# Design review: a minibinder against a bacterial phospholipase D-like protein

The target is a bacterial protein containing a phospholipase D-like domain, and the binder is a 94-residue miniprotein.

Target sequence: MAIAKNILIKRHVELITERAVERFLERLFIRNAPLRCLYIVSPFIAAMQENRFSLADLRTKIEYSQIPTYLITRTPVEDYHSTAMEVLLNSPWIEIRYNQFIHAKVYIAIAKKESESFALFGSGNLTGRARAANIEVAMLVSSEGPGKEILRQLEYWVSVSLRTLKASKLIQPIKVRGN

Starting binder: SDELKKLLKKLAKLLKKLLEKAEDSKDEDKVIQIIVKLFMGFFIGDFGPVEVFIPDDNGDDVVITGDFGPGTDEEKLKAMIKMAKAILKVLDKS

Predicted starting complex, target first:
Amino acid sequence: MAIAKNILIKRHVELITERAVERFLERLFIRNAPLRCLYIVSPFIAAMQENRFSLADLRTKIEYSQIPTYLITRTPVEDYHSTAMEVLLNSPWIEIRYNQFIHAKVYIAIAKKESESFALFGSGNLTGRARAANIEVAMLVSSEGPGKEILRQLEYWVSVSLRTLKASKLIQPIKVRGN
Amino acid sequence: SDELKKLLKKLAKLLKKLLEKAEDSKDEDKVIQIIVKLFMGFFIGDFGPVEVFIPDDNGDDVVITGDFGPGTDEEKLKAMIKMAKAILKVLDKS
């Protein structure tokens, strides 16, 4: 945990120009707020083994904390993307859908306590430092003040528009009791 | 590409200026919402046309419209940069 992280919480919207996905994962892992669900939209995904938080670490957190997770990515063509998807296969907590036409990079953590929810959207794929662009632009939004409505709109877009209306192809369902 | 990186850098600088101007504005939350909506329109692409009404010095509204439908990433970035500049120009006059 770093002093800069505490300063970042002062506003409902923060502009981020480097390591944006790491900032999202840091809040997810370090704040560790109980989550109701997690949405991940990224055209490309990597295992991120050289990062502080790898894709395997994310899967472990999802399963240990029992977080229903909805993931949309493109059909893997590159080996790194195929390898990353193998990390996520057979998790009963992770729904996987493919949609080859997405360009959006959106990460939404919906907390059980609404005020602890947050989202990231911008130019950054879930691919880690090894494959990160040198220049990024993203916004990290907290669920307070105007950020509350922004999060509601993002969640609606992912859960209704992208998953249902854009007909993203189901590859792996969530397989937990009661769902 | 090198051109996309240059445009992203320019967009980041404009967004920083807009957020700084929002801090000085009479209605900071409204200005921030406008900035976020434009950013969402570009990076998500499914929000449809975005219209922003900003009163000018003559009492008329300046309507800034963005439609982030089909187009190359370069075309979308240029459109976003153009809209960000227009908003900044209006905020500088108030």
């Amino acid at each position: 945990m770093a002093i800069a992280k505490n300063i970042l919480i002062k506003r409902h919207v923060e502009l981020i120009t480097e390591r944006a996905v790491e900032r999202f994962l840091e809040r997810l892992f370090i704040r560790n707020a109980p989550l109701r669900c997690l949405y991940i939209v990224s055209p490309f995904i990597a295992a991120m083994q050289e990062n502080r938080f790898s894709l395997a670490d994310l899967r472990t957190k999802i399963e240990y904390s029992q977080i229903p997770t909805y993931l949309i990515t493109r059909t893997p063509v590159e080996d790194y993307h195929s390898t990353a998807m193998e990390v996520l296969l057979n998790s009963p907590w992770i729904e996987i859908r493919y949609n080859q036409f997405i360009h959006a990079k959106v990460y939404i953590a919906i907390a059980k306590k609404e005020s602890e929810s947050f989202a990231l959207f911008g130019s950054g794929n879930l691919t880690g430092r090894a494959r990160a662009a040198n220049i990024e632009v993203a916004m990290l939004v907290s669920s307070e003040g105007p950020g509350k409505e922004i999060l509601r709109q993002l969640e609606y877009w992912v859960s209704v528009s992208l998953r249902t209306l854009k007909a993203s192809k189901l590859i792996q369902p969530i397989k937990v009791r009661g769902n | 590409s090198d051109e996309l990186k240059k445009l992203l850098k320019k967009l980041a600088k404009l967004l920083k200026k807009l957020l700084e101007k929002a801090e000085d504005s009479k209605d900071e939350d409204k200005v921030i919402q406008i900035i976020v909506k434009l950013f969402m329109g570009f990076f998500i692409g499914d929000f449809g046309p975005v219209e922003v009404f900003i009163p000018d010095d003559n009492g008329d509204d300046v309507v800034i419209t963005g439609d982030f439908g089909p187009g190359t990433d370069e075309e979308k970035l240029k459109a976003m940069i153009k809209m960000a500049k227009a908003i900044l120009k209006v905020l500088d006059k108030s």

The target site is largely hydrophobic. Strand residues Leu8, Val13, Leu15, Phe121 and Met139 join a helix carrying Ile150, Leu154 and Trp157, while loops supply Arg11, His12, Gly122 and Val137. The binder meets this surface with its first two helices.

All structures and binding effects here come from computational prediction, and none is measured. Each design is compared with its parent, the best design up to that point.

## Design 1: I32Y

Ile32, on binder helix 2, rests against target His12 and Val13. With tyrosine there, the design ranks lower and cannot be placed reliably on the target. The ring may be too bulky for this spot, and the starting binder remains the parent.

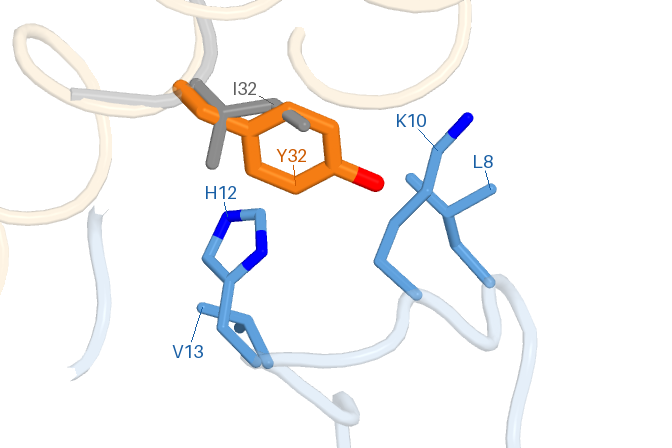
I32Y, with the old side chain gray, the new one orange, and target Leu8, Lys10, His12 and Val13 blue. Only one of the repeated predictions is pictured each time, with dashes for its possible hydrogen bonds; the text goes by what most predictions agree on, which may be fewer bonds.

## Design 2: L19G/E23F/I32T/D73T

Binder Leu19 grazes target Leu15 and Ile32 meets target His12 and Val13, while Glu23 and Asp73 have no lasting contact. The predicted effect is negative, with no dependable pose. Glycine may destabilize helix 1 and threonine offers less hydrophobic surface, but the causes cannot be separated.

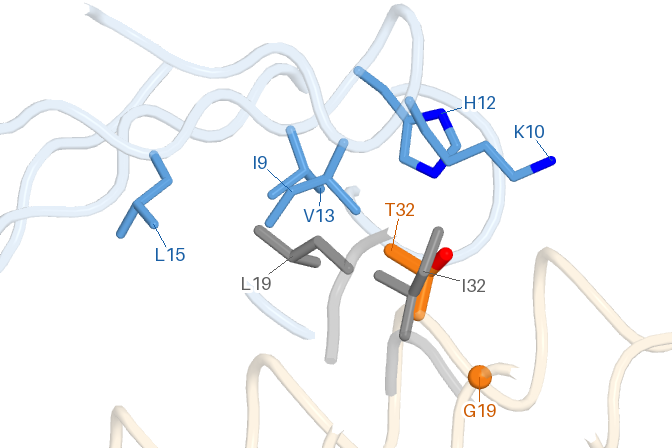
I32T and L19G with target His12, Val13 and Leu15.

## Design 3: F43V

Phe43, on binder helix 2, lies against target Gly122 and Ser123. The valine variant is predicted to bind far better and becomes the parent.

Val43 contacts target Phe121 and Gly122. Along the same helix, Gln33 gains a hydrogen bond to target His12, Lys37 reaches target Ile150, and Met40 reaches target Gln153, although binder Leu8 loosens from target Val137. The smaller side chain probably lets the whole helix settle more closely.

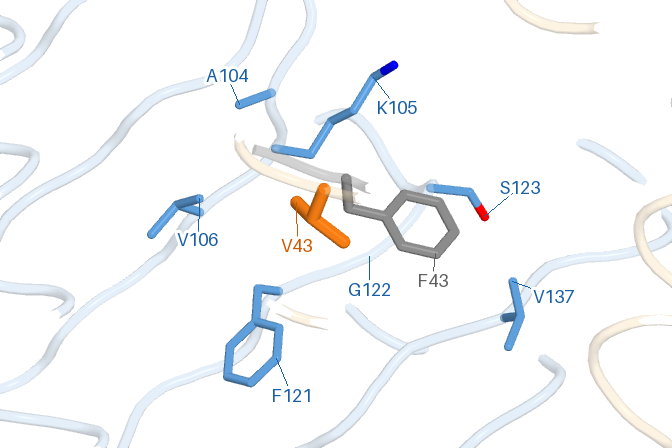
F43V with target Phe121, Gly122 and Ser123.

## Design 4: L15Q/L19H/V36A/F39Y

Binder Leu15 and Leu19 together cover target Leu8, Leu15 and Met139. On helix 2, Val36 touches target Val13, Met139 and Ile150, and Phe39 spans target Phe121, Gly122 and Val137 through Met139. This design scores far below the parent and has no reliable placement. Making both leucines polar while shrinking the valine plausibly strips away hydrophobic packing, though no edit is isolated.

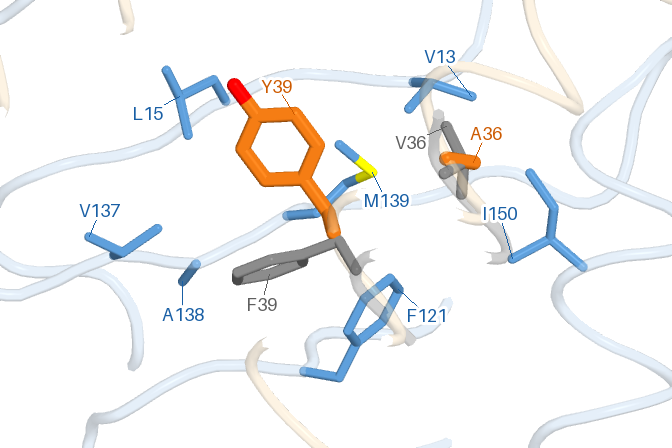
F39Y and V36A with target Val13, Phe121, Val137 and Met139.

## Design 5: I35F

Ile35, on binder helix 2, only brushes target Met139. Predicted binding is much weaker with phenylalanine. The ring does engage that methionine, but the binder shifts: its Leu15 leaves target Met139, and its Leu19 and Glu20 leave target Leu8. The added bulk seems to lever helix 1 away.

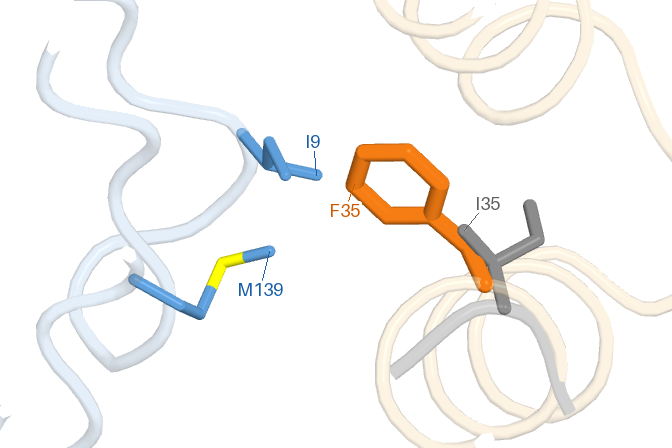
I35F with target Ile9 and Met139.

## Design 6: D29G/K37Q/I44S/D46E

Binder Asp29 and Lys37 form salt bridges with target Arg11 and Glu149, respectively. Target Trp157 packs against binder Ile44 and hydrogen-bonds to binder Asp46. The combination ranks far lower.

The binder docks differently, with the Gly29 backbone hydrogen-bonded to target Gln153, Ser44 skimming target His103, and Gln37 and Glu46 unengaged. Losing anchors at both ends of helix 2 may explain the move.

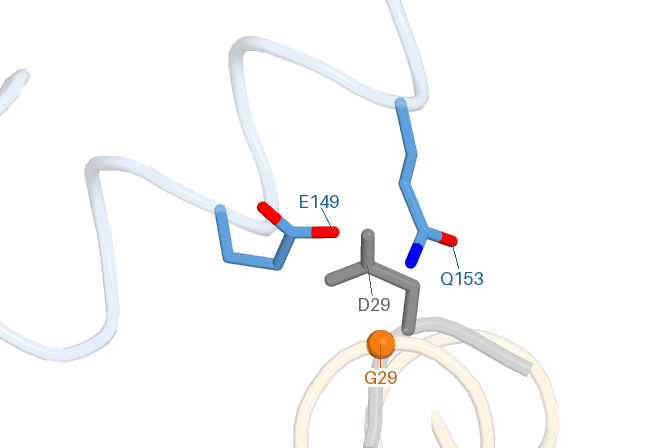
D29G with target Glu149 and Gln153, the parent overlaid on the variant's pose.

## Design 7: P49I

Pro49, in binder strand 1, has no steady partner on the target. Predicted binding is essentially unchanged. Isoleucine also stays out of the interface, and the edit is not kept.

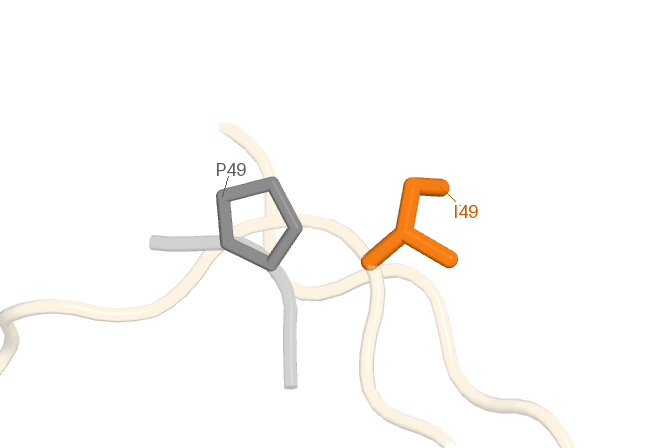
P49I, with no target residue near enough to draw.

## Design 8: M40Y

Met40, on binder helix 2, nestles among target Phe121, Gln153 and Leu154. The predicted effect of tyrosine is strongly negative. It keeps those partners and hydrogen-bonds to the Gln153 backbone, and binder Leu8 regains target Val137. However, binder Leu19 and Glu20 lose their packing on the target strand residues. A rigid ring may tilt the binder where flexible methionine fits.

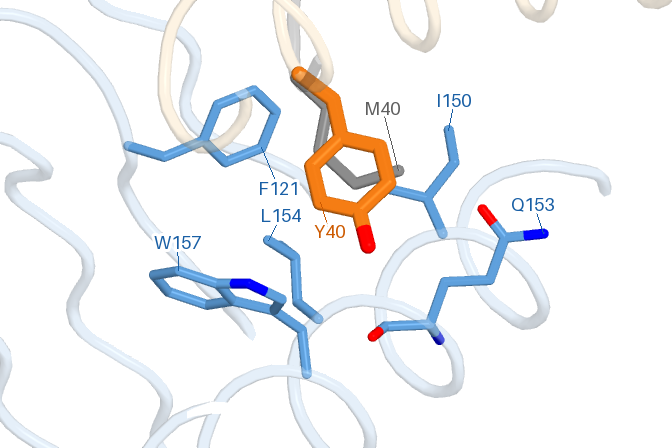
M40Y with target Phe121, Gln153 and Leu154.

## Design 9: T65S

Thr65 sits in binder strand 2, outside the interface. The design ranks about level with the parent, which is retained. Serine makes no lasting target contact either, so the lost methyl group probably matters little.

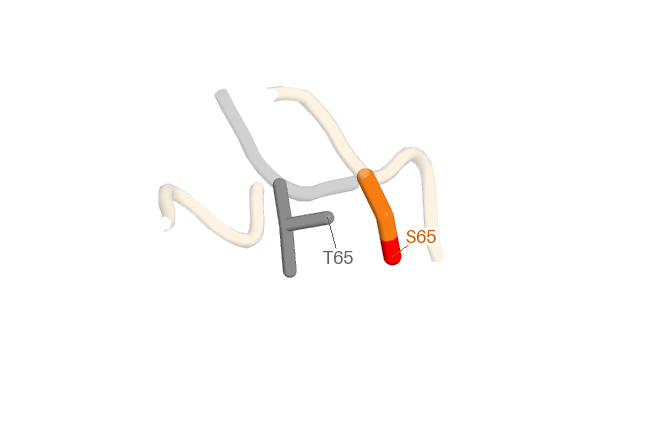
T65S, with no target residue in drawing range.

## Design 10: I44L

Ile44, at the end of binder helix 2, leans on target Trp157. The predicted effect is neutral, so the parent stays. Leucine touches target Leu154 as well as Trp157, binder Leu8 picks up target Val137, and binder Met40 adds target Ile150. Extra contacts alone do not guarantee a higher rank.

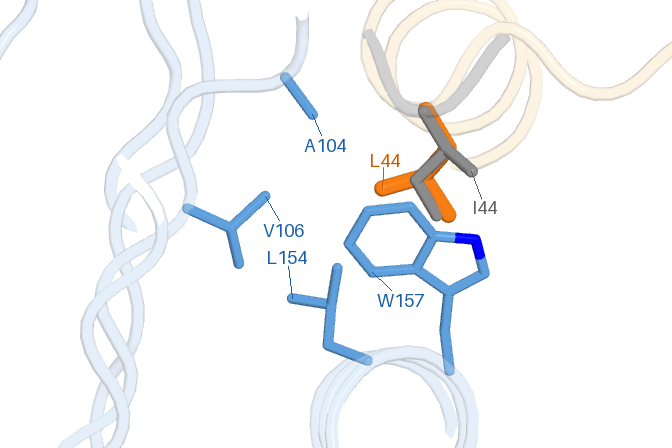
I44L with target Val106, Leu154 and Trp157.

## Design 11: K9R/K16V/L19E/Q33H

On binder helix 1, Lys9 touches target Ile135, Lys16 target Leu8, and Leu19 target Leu8 and Leu15. Binder Gln33 hydrogen-bonds to target His12 and the Pro146 backbone. The variant is predicted to bind far worse, and no trustworthy pose emerges. A charge placed against leucines and disruption of the glutamine's hydrogen bonds are both plausible causes.

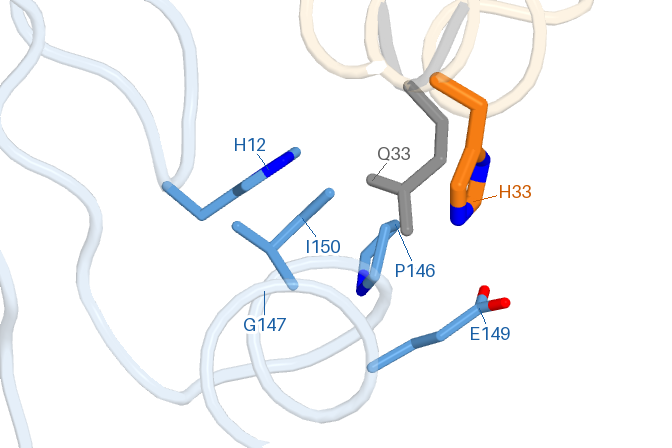
Q33H overlaid on the parent's pose, with target His12, Pro146 and Ile150.

## Design 12: M40Q

This edit puts a similarly sized amide where binder Met40 meets target Phe121, Gln153 and Leu154. It scores far below the parent. Gln40 retains target Phe121 and Leu154, but binder Leu19 and Glu20 lose target Leu8, and binder Glu23 loses its salt bridge to target Lys10. Taken with M40Y, this suggests the position needs both flexibility and nonpolar character.

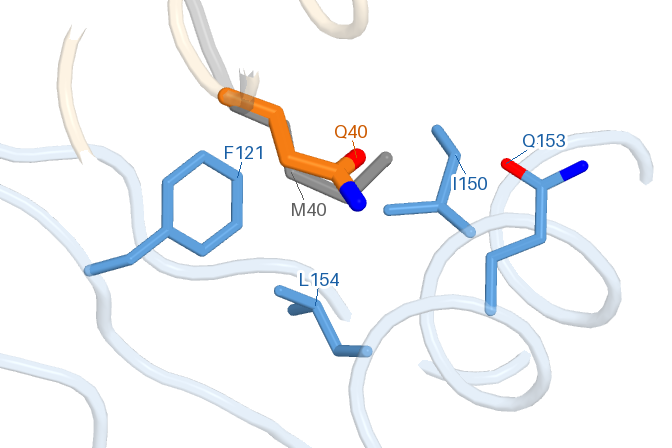
M40Q with target Phe121, Ile150, Gln153 and Leu154.

## Design 13: L15H/D29A/V36I/K37Y

Binder Leu15 and Val36 pack around target Met139, while binder Asp29 and Lys37 pair with target Arg11 and Glu149. Predicted binding is far weaker. The binder adopts another pose in which, of the edited residues, only Tyr37 holds contact, against target Val13 and Ile150. Disturbing hydrophobic packing and charge pairing together probably undoes the original fit.

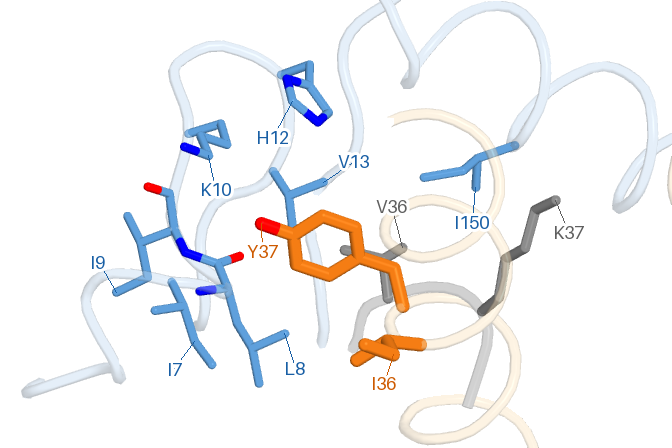
K37Y and V36I with target His12, Val13 and Ile150.

## Design 14: L8M/F39Y/I44L/K76R

Binder Leu8 lightly touches target Ile135 and Val137, Phe39 covers the target patch around Phe121 and Met139, and Ile44 meets target Trp157. Lys76, on binder helix 3, has no steady contact. The design ranks higher and becomes the parent, carrying all four edits forward.

Met8 packs against target Val137, and Tyr39 keeps most of the ring's contacts while hydrogen-bonding to that valine's backbone. Leu44 adds target Leu154, binder Met40 adds target Ile150, and Arg76 stays clear. Since I44L alone is neutral, Met8, Tyr39 or the combination likely supplies the gain. F39Y also appears in design 4, so tyrosine is tolerated at least in the present setting.

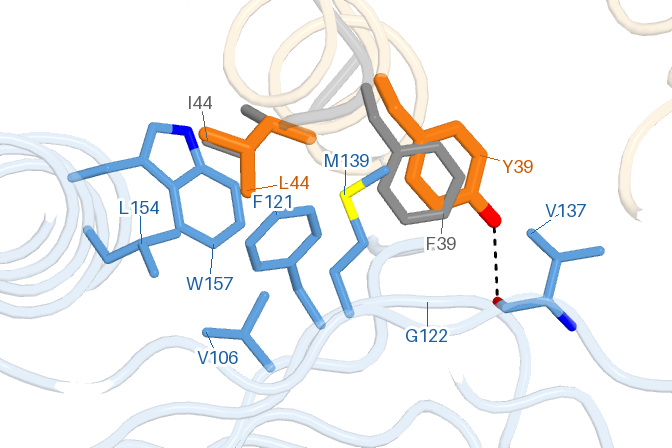
F39Y and I44L with target Phe121, Val137, Leu154 and Trp157.

## Design 15: M8V/A12K/E28D/D29S

Binder Met8 rests on target Val137, and Ala12 skims target Leu15, Thr17, Glu136 and Val137. Binder Glu28 and Asp29 both form salt bridges with target Arg11. The predicted effect is sharply negative, leaving the pose uncertain. Lysine may crowd the space around position 12, and the shorter replacements may fall short of their partners.

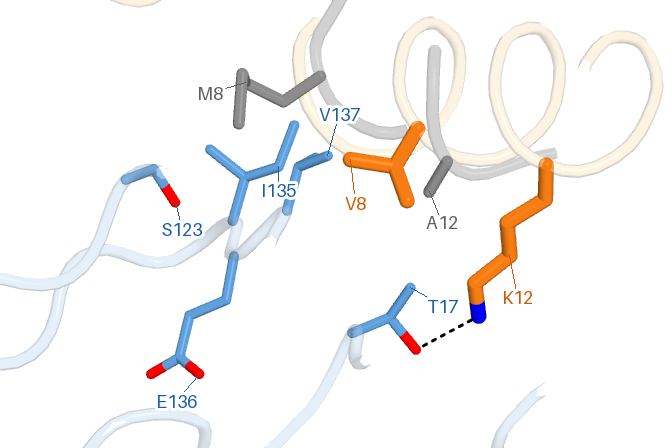
M8V and A12K with target Thr17, Glu136 and Val137.

## Design 16: K9W/L15F/D29Q/Q33W

Binder Lys9 contacts target Ile135, and binder Leu15 contacts target Leu15 and Met139. On helix 2, Asp29 pairs with target Arg11, and Gln33 hydrogen-bonds to target His12 and Pro146. The design is predicted to bind worse.

The aromatics spread further: Trp9 adds target Ile3, Phe15 target Val137, and Trp33 target Gly147. Yet Gln29 merely grazes target Lys10, the hydrogen bonds at position 33 disappear, and binder Leu19 leaves target Leu8. The new packing apparently does not repay these losses.

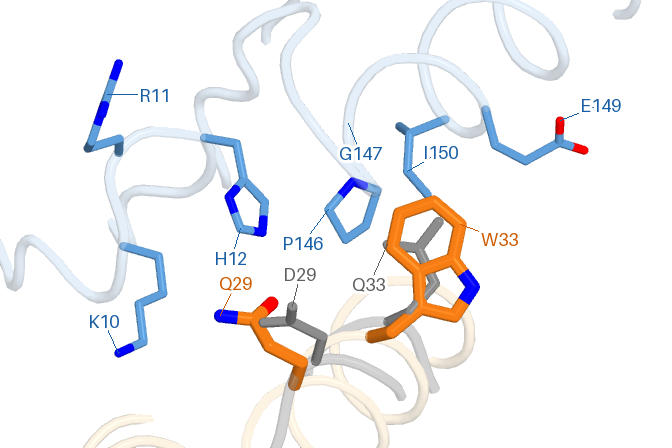
Q33W and D29Q with target Lys10, Arg11, His12 and Pro146.

## Design 17: L15I

Leu15, on binder helix 1, bridges target Leu15 and Met139. Its isomer ranks far lower. Ile15 keeps only target Leu15, and although binder Leu11 gains target Val137, binder Gln33 loses its bond to target His12 and binder Glu23 and Lys37 lose packing. Branching nearer the backbone probably shortens the reach toward target Met139 and unsettles both helices.

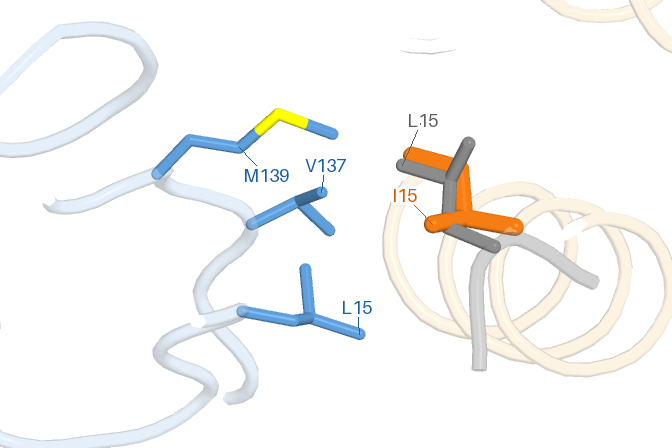
L15I with target Leu15, Val137 and Met139.

## Design 18: K17E

Lys17, on binder helix 1, makes no sustained target contact. Reversing its charge scores about the same, and the parent stays. Glu17 is likewise unengaged, and binder Tyr39 loses its contact with target Gly122 at no evident cost.

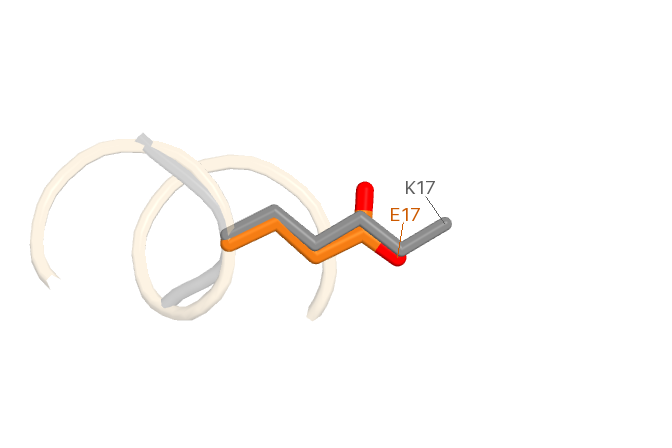
K17E, with no target residue close enough to show.

## The resulting binder and what the predictions favor

Design 14 is the best overall. It differs from the start by L8M/F39Y/F43V/I44L/K76R, ranks far higher than the start, and has a confidently predicted interface.

Final binder: SDELKKLMKKLAKLLKKLLEKAEDSKDEDKVIQIIVKLYMGFVLGDFGPVEVFIPDDNGDDVVITGDFGPGTDEERLKAMIKMAKAILKVLDKS

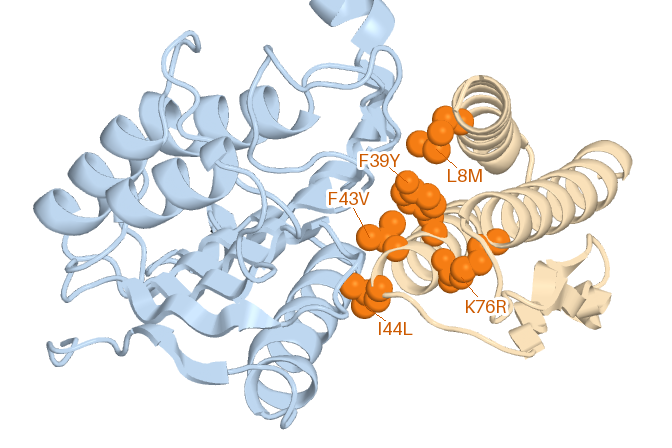
The final complex, with the target pale blue, the binder pale orange, and side chains that differ from the start as orange spheres.

The predictions favor a closely fitted hydrophobic face on binder helix 2. It has Val36 against target Val13 and Met139, an aromatic at 39, flexible methionine at 40, compact valine at 43, and leucine or isoleucine at 44 beside target Trp157. Valine at 43 is the only gain traced to a single edit, while Tyr39 and its hydrogen bond arrive as part of a group.

On binder helix 1, the favored arrangement has leucine at 15 reaching target Met139, with nonpolar support from Met8 and Leu19. Around the edge, binder Gln33 hydrogen-bonds to target His12 and Pro146, and acids at 23, 28 and 29 pair with target Lys10 and Arg11. The evidence for these supporting residues comes only from combined edits.

The predictions argue against aromatic rings at binder positions 32, 35, 40 and 43, isoleucine at 15, and polar replacements for the aliphatic interface residues or Met40. Single edits away from the interface change little. Above all, they favor keeping both helices seated, since a new local contact repeatedly fails to compensate when helix 1 loses its packing.